Client: How does a nanobody grip a largely helical surface where aromatic and aliphatic side chains lie among charged ones? It has to cover the greasy parts without stranding the polar groups. My target is an HNH endonuclease from the Terrabacteria group, possibly a single domain of it.

Target sequence: MPMNRDLYPSNWKDIALAVKQGVKWRCEHCDRPCRRPKEDWAAFRDRLLNEEDYNWYAETADEVSDDSGLATLVERPQRFTLTVAHLDHDPSNCDRSNLKALCSGCHLAYDAEHHRKNATATRYRRREERGQLSFLAPP

Starting nanobody: QLQLVESGGGLVQAGGSMRLSCAASGFSLNTVMGWHRQAPGKQRELVAKIAIDVTYYDDSVKGRFTISRDNTKNTVYLQMNSLKVEDTAVYYCAAYGRRGGEKYEYWGQGTQVTVSS

Predicted structure:
């Protein structure tokens, strides 16, 4: 994601919060539930269990081997962070139609597709004969 | 590859004990697992479930049943004590998760528990 803060409006945090609230803190791409403001990790995991979101609960941790080879669980709270993406990749365009609430994984995938298209578009600029390039791949 | 196989059911006298086992091939340690039961003419109901660090029980079995997991054997157990005729049912092991972006539930084939008076 571009980090040039001069391109973001001064009320960006309020805009982003309103978008996230509007989608009830779920990713618009994969429907992943995400942490709400002031919801600590333990409370979030309890909420997943109480709502019977068992498939999402399983993704709260990974099974990994430690240095002795013993299998352990490592928590992954970043997977459940909701962000707001600019669909045209222009941080100054904050029309709601240009904004999409995405979990960290879906946002990263969306940005990676944009980076591939930019590299490809530079090479195609001289030979542009067809239009459509996909920029959002399935997870 | 993913498979749930229940065992340990049978006939037991009221007041007795029985342990059910569920061999859970291909499931990870962070999978939420559970036991359900279905009595004749009734809908299948949750009995107990086990998550990473918590367990849950239906009120009808609290204090009598214990769910546990042996991660070295990839096996989930249901220890059933103080059995009642009302506990007679087919008991099913279940696992919940996400595979390829799809929500899923996996079920074993069930094991019969019959409690005689």
């Amino acid at each position: 994601m571009p980090m040039n803060r001069d391109l973001y409006p001064s009320n960006w945090k309020d805009i982003a919060l309103a978008v996230k609230q509007g989608v009830k803190w779920r990713c618009e791409h994969c429907d992943r539930p995400c942490r709400r403001p002031k919801e600590d990790w333990a409370a979030f995991r309890d909420r997943l269990l109480n709502e019977e979101d068992y498939n999402w609960y399983a993704e709260t941790a990974d099974e990994v081997s430690d240095d002795s080879g013993l299998a352990t669980l490592v928590e992954r709270p970043q997977r459940f962070t909701l962000t707001v993406a600019h669909l045209d990749h222009d941080p100054s365009n904050c029309d709601r139609s240009n904004l999409k609430a995405l979990c960290s994984g879906c946002h990263l995938a969306y940005d990676a597709e944009h980076h591939r298209k930019n590299a490809t578009a530079t090479r195609y600029r001289r030979r542009e004969e067809r239009g459509q390039l996909s920029f959002l791949a399935p997870p | 590859q993913l498979q749930l196989v229940e065992s340990g059911g049978g006939l037991v006298q009221a007041g007795g004990s029985m342990r059910l086992s569920c061999a859970a091939s291909g499931f990870s340690l962070n999978t939420v697992m559970g036991w359900h039961r279905q009595a004749p003419g009734k809908q299948r109901e949750l009995v107990a479930k086990i998550a990473i660090d918590v367990t849950y029980y239906d009120d009808s079995v609290k204090g009598r049943f214990t769910i546990s997991r042996d991660n070295t054997k990839n096996t989930v157990y249901l220890q059933m004590n103080s059995l009642k005729v009302e506990d007679t049912a087919v008991y099913y092991c279940a696992a919940y998760g996400r595979r390829g972006g799809e929500k899923y539930e996996y079920w074993g084939q069930g094991t019969q528990v019959t409690v005689s008076s």

Consultant: The structures are computed, as is every verdict on whether a change strengthens, weakens or preserves binding; nothing is measured. Numbering runs sequentially along each chain, with no antibody scheme. At the start, the binder's CDR1 lies against target residues from Y54 to L73, CDR2 meets target R45, L49, Y54, Y57 and L73, and CDR3 reaches target Y54 and W56. Each variant is built from and compared with the best design so far, the reference.

Client: Is the A51W variant, in CDR2, a poorer binder than the starting design?

Consultant: Yes, it is predicted to be poorer, so alanine stays. Binder A51 rests against target L49 and Y57, whereas the tryptophan variant cannot be placed reliably. An indole probably needs more room than those residues leave.

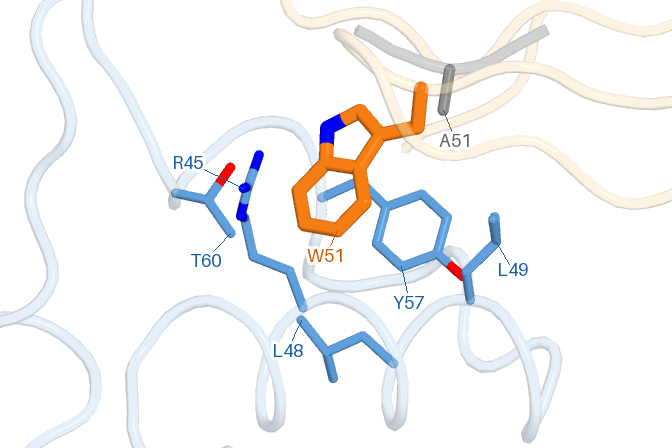
A51W near target R45, L48, L49, Y57 and T60, with the old side chain gray, the new one orange and target residues blue. Throughout, dashed lines are the polar contacts of just the one model drawn; some don't hold up in repeat predictions, and the text doesn't count them.

Client: What's the binding outcome of S28H with V32Y, both in CDR1?

Consultant: A large predicted reduction, and neither is kept. Binder S28 only grazes target E63, while binder V32 sits against target Y54 and Y57. The variant has no dependable bound arrangement, so its new contacts are unknown, and this pair alone cannot apportion the blame.

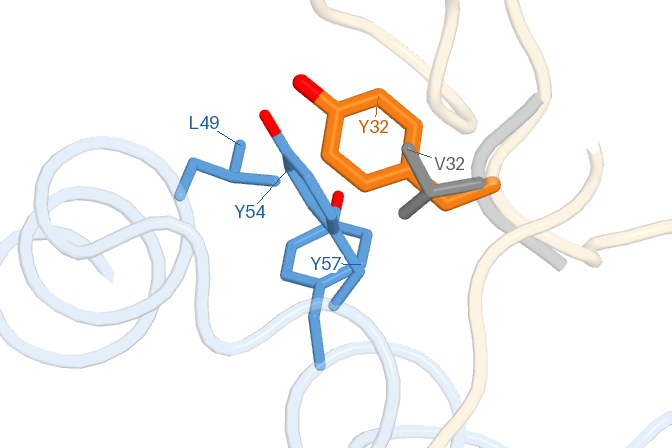
V32Y superimposed on the reference's pose, beside target L49, Y54 and Y57.

Client: Is this binder improved by N30V in CDR1?

Consultant: It appears not; predicted binding is about the same, and the reference stands. Binder N30 hydrogen-bonds to the backbone of target A58 and A61 and touches A58 and L73. Valine gives up those bonds and lies against both alanines, so nonpolar contact may compensate.

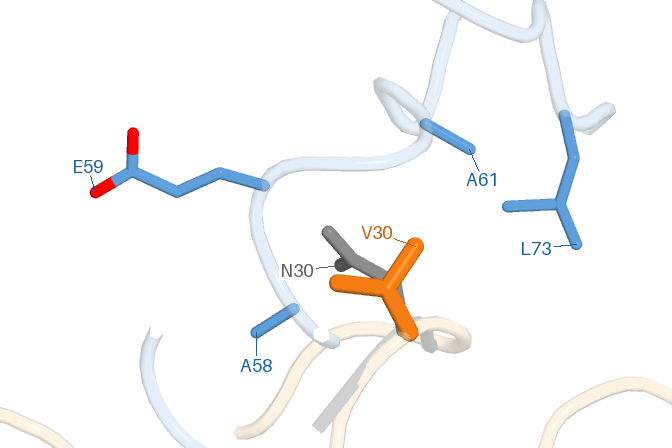
N30V with target A58, E59, A61 and L73.

Client: Does V32Y by itself make this a weaker binder?

Consultant: Yes, weaker in the prediction, so valine remains. Its fit against target Y54 and Y57 gives way to a complex too uncertain to interpret. Another ring may crowd those tyrosines. The loss is smaller than with S28H included, suggesting that histidine adds harm in that pairing.

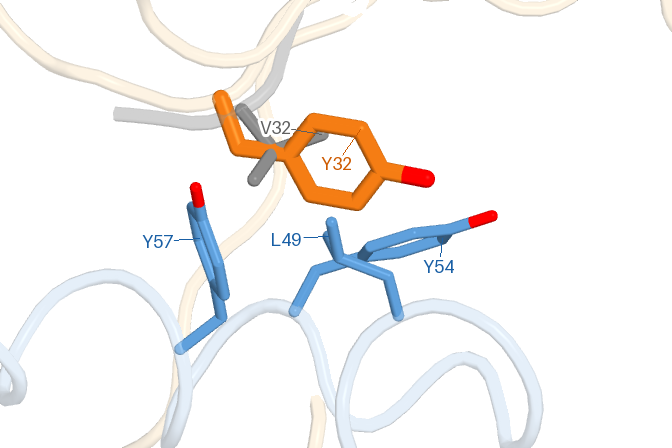
V32Y laid over the reference's pose, with target L49, Y54 and Y57.

Client: Is the CDR1 variant with L29K and V32L predicted to improve on the reference?

Consultant: No, it is a predicted step backward, and both are dropped. Binder L29 lies against target E63, A71 and L73, with its backbone hydrogen-bonded to E63. No trustworthy pose emerges for the variant. Lysine may bring charge into a partly greasy spot, or leucine may fit target Y54 and Y57 less well than valine; the effects are not separated.

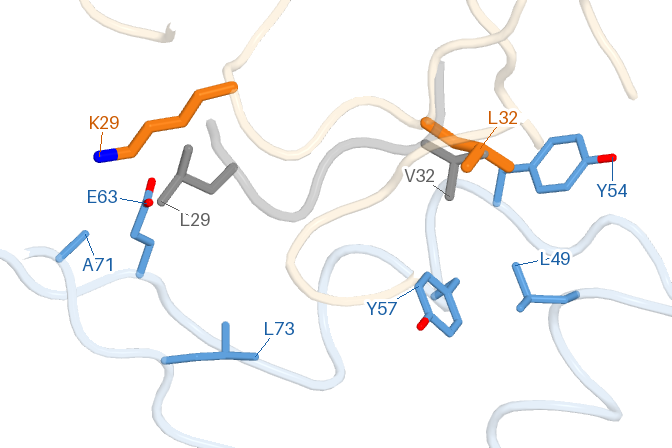
V32L and L29K with target L49, Y54, Y57, E63, A71 and L73.

Client: Would dropping N30L with Y56K from the panel mean missing a better binder?

Consultant: Yes, keep it; it is predicted to bind better and becomes the reference. Binder L30 trades asparagine's hydrogen bonds for nonpolar contact with target A58, A61 and L73. In CDR2, Y56 has no steady partner, but K56 forms a salt bridge with target D46 and a hydrogen bond to target N50. Target L49 also gains a hydrogen bond from binder K49 to its backbone, and contact with binder V54. Either change could be responsible.

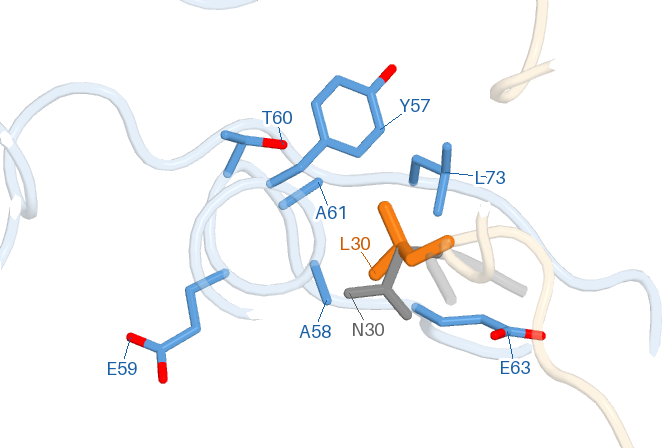
N30L among target Y57, A58, E59, T60, A61, E63 and L73.

Client: Is the S28P variant a poorer binder than this reference?

Consultant: No, it is predicted to be better, and it is carried forward. Proline, like serine, only brushes target E63, and binder I52 loses its packing against target Y57. These contacts do not explain the gain.

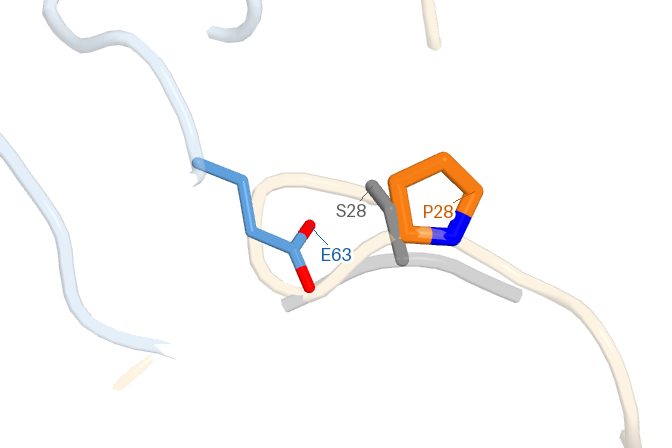
S28P beside target E63.

Client: What does R98G, in CDR3, do to binding?

Consultant: It brings a predicted improvement, giving a new reference. Binder R98 lies along target N55, W56 and E59 and forms a salt bridge with E59, while glycine scarcely reaches target N55 and A58. However, the backbone of binder G100 now hydrogen-bonds to target N55 and E59. Removing the side chain plausibly lets the loop settle against the helix, which may be worth more than the charge pair.

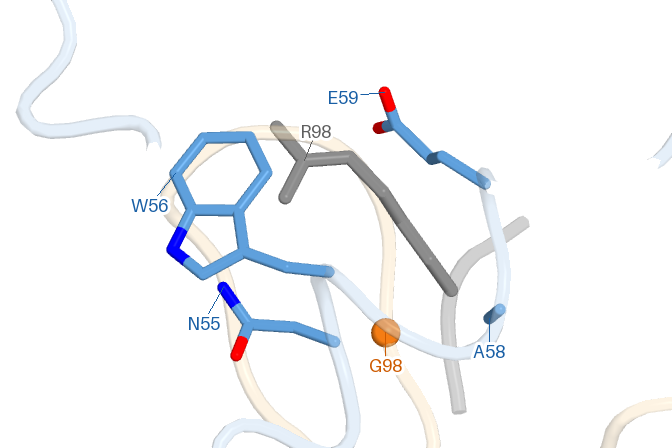
R98G with target N55, W56, A58 and E59.

Client: Is the binder improved by A51V together with K103R?

Consultant: It appears not; computed binding holds level, and neither is adopted. Binder V51 keeps alanine's contacts with target L49 and Y57, though binder V32 loses touch with that tyrosine. In CDR3, R103 meets target N55 as lysine does and adds a hydrogen bond to the backbone of target E52. Both changes may be neutral, or they may cancel.

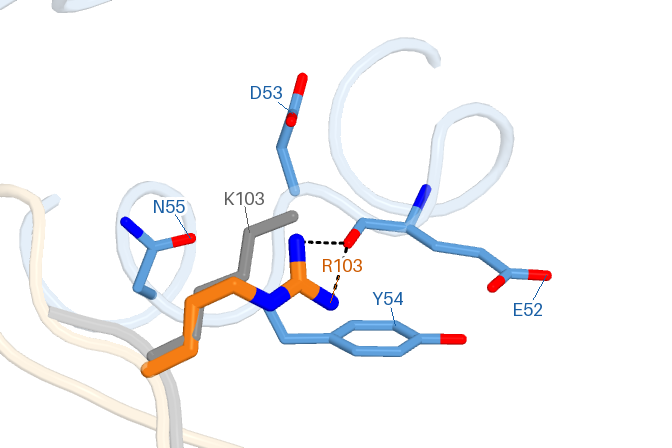
K103R with target E52, D53, Y54 and N55.

Client: I wonder whether G98H makes this a weaker binder.

Consultant: Yes, it is predicted to be far weaker, so glycine stays. Histidine presses against target N55 and A58, which glycine hardly touches, but binder G100 loses its backbone hydrogen bonds to target N55 and E59. That supports the idea that bulk here keeps the loop from seating.

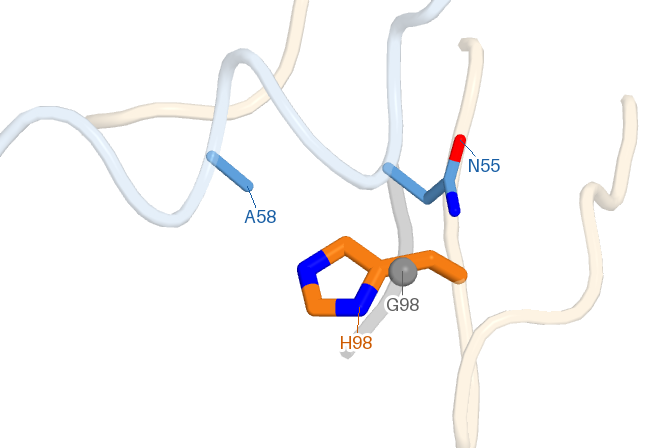
G98H beside target N55 and A58.

Client: Is K56L with G98R expected to be an improvement on the reference?

Consultant: No, a step backward in modelled binding, and the reference holds. Binder L56 swaps lysine's polar bonds with target D46 and N50 for packing against target L49 and N50. Binder R98 regains its salt bridge with target E59 and hydrogen-bonds to target N55, yet binder G100 again loses its backbone bonds, and binder K49 its bond to target Y54. Arginine is the natural suspect given the other results at 98, though leucine may contribute.

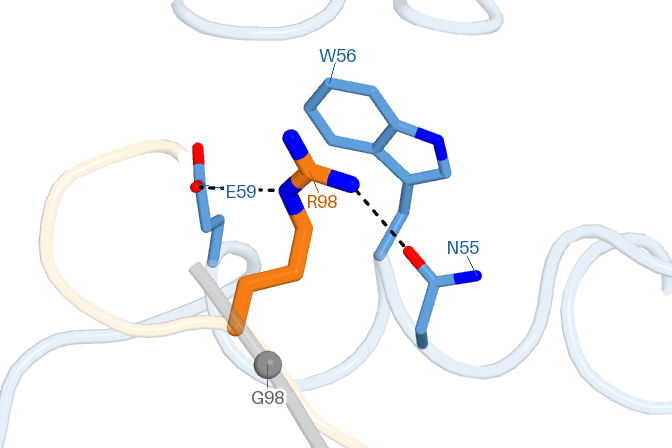
G98R with target N55, W56 and E59.

Client: If I leave K56Y off the panel, do I miss a better binder?

Consultant: No, it is predicted to bind about the same, and lysine is retained. Restoring tyrosine removes the links to target D46 and N50 and leaves no lasting contact there, while binder L30 picks up target Y57. The salt bridge therefore looks dispensable. That points to N30L as the likelier source of the earlier joint gain, although the background now differs.

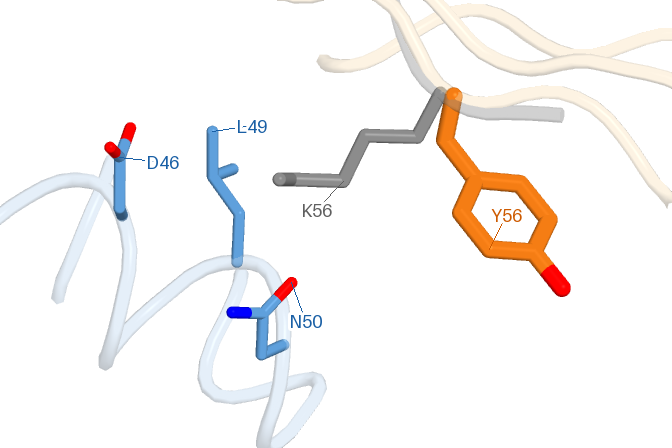
K56Y with target D46, L49 and N50.

Client: Is the G97Q variant, in CDR3, a poorer binder than the reference?

Consultant: Yes, far poorer by prediction, and it is discarded. Both residues only skim target Y54 and N55, but contacts shift elsewhere. Binder L29 loses its backbone bond to target E63 and its contact with target L73, and binder K49 loses its bond to the backbone of target L49. New backbone hydrogen bonds, from binder I52 to target Y57 and binder G98 to target Y54, apparently cannot compensate. Glycine may permit a loop shape that the wider interface depends on.

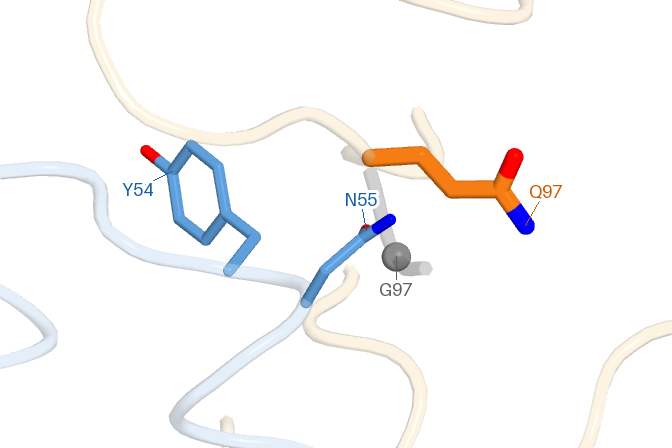
G97Q beside target Y54 and N55.

Client: What's the binding outcome of K103S?

Consultant: No meaningful shift is predicted, so the reference is unchanged. Serine touches target N55 just as lysine does, suggesting that this position needs neither length nor positive charge.

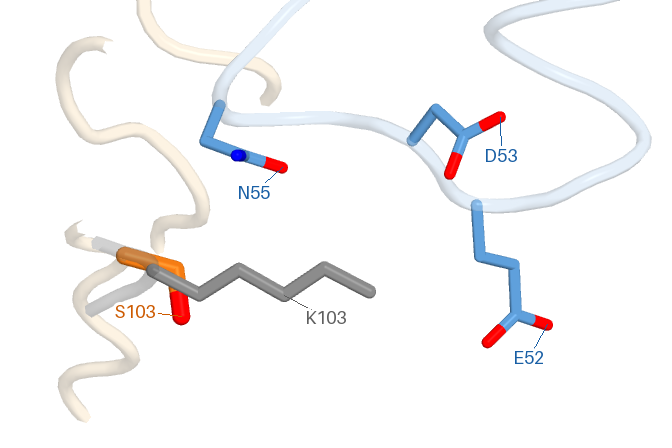
K103S with target E52, D53 and N55.

Client: Does P28K improve the binder?

Consultant: It appears not; expected binding is much the same, and proline stays. Either residue barely reaches target E63, and binder L29 gains contact with target A71. Since flexible lysine does as well, proline's rigidity is an unconvincing explanation for its advantage over serine.

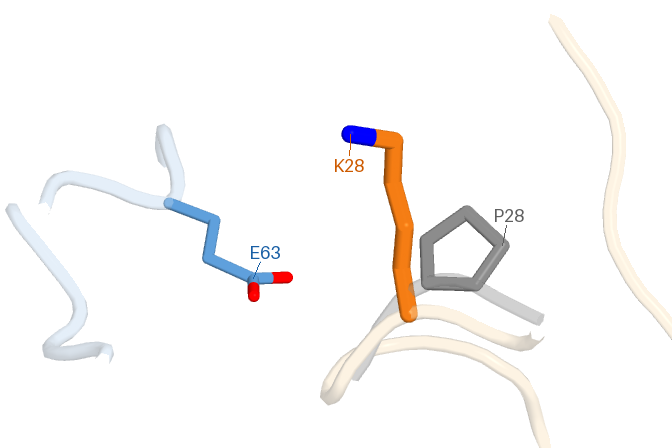
P28K beside target E63.

Client: Can you tell me whether I52L with E102A makes a weaker binder?

Consultant: Not weaker, just equivalent in the prediction, and neither is taken up. In CDR2, leucine preserves isoleucine's nonpolar contact with target L73. In CDR3, alanine is as marginal to target N55 as glutamate, so the lost charge seems to matter little.

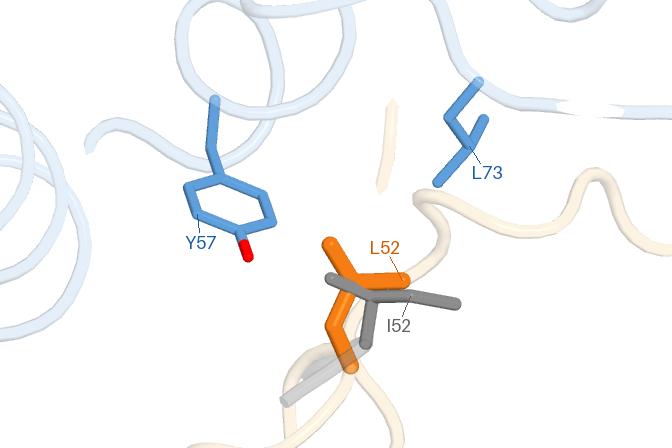
I52L with target Y57 and L73.

Client: Which design comes out best overall?

Consultant: The one carrying S28P, N30L, Y56K and R98G. It is predicted to bind far better than the start, with moderate confidence in its modelled interface.

Final sequence: QLQLVESGGGLVQAGGSMRLSCAASGFPLLTVMGWHRQAPGKQRELVAKIAIDVTKYDDSVKGRFTISRDNTKNTVYLQMNSLKVEDTAVYYCAAYGGRGGEKYEYWGQGTQVTVSS

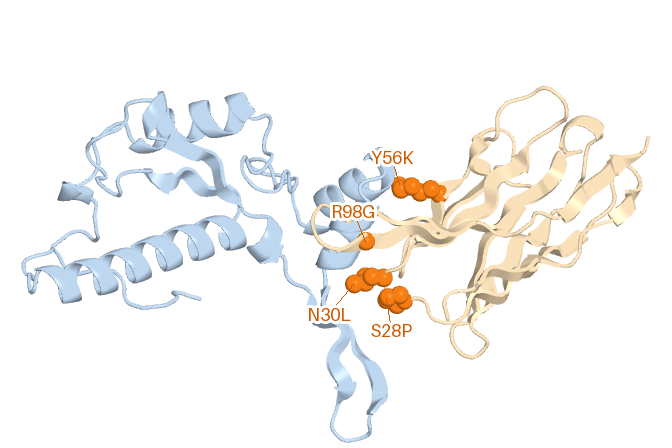
The whole final complex, with the target pale blue, the binder pale orange and side chains that differ from the start as orange spheres.

Client: What does this target want from a binder?

Consultant: The predictions favor aliphatic side chains over its nonpolar patches. Binder L29, L30 and I52 gather around target L73, with L30 also covering target A58 and A61. Compact binder V32 and A51 fit the patch formed by target L49, Y54 and Y57, flanked by binder V54 and Y96.

Polar contacts complete the modelled interface. Binder K49 hydrogen-bonds to target Y54 and the backbone of target L49, and binder D53 pairs with target R45, though no variant tests either position. In CDR3, the predictions favor glycine at 97 and 98, the latter apparently letting the binder's G100 backbone reach target N55 and E59.

There is latitude at binder 28 for proline or lysine, at 56 for lysine or tyrosine, and at 103 for lysine or serine. The predictions argue against large aromatics at binder 32 and 51, the L29K and V32L pair, and bulky replacements for the glycines at 97 and 98, even one that offers a salt bridge.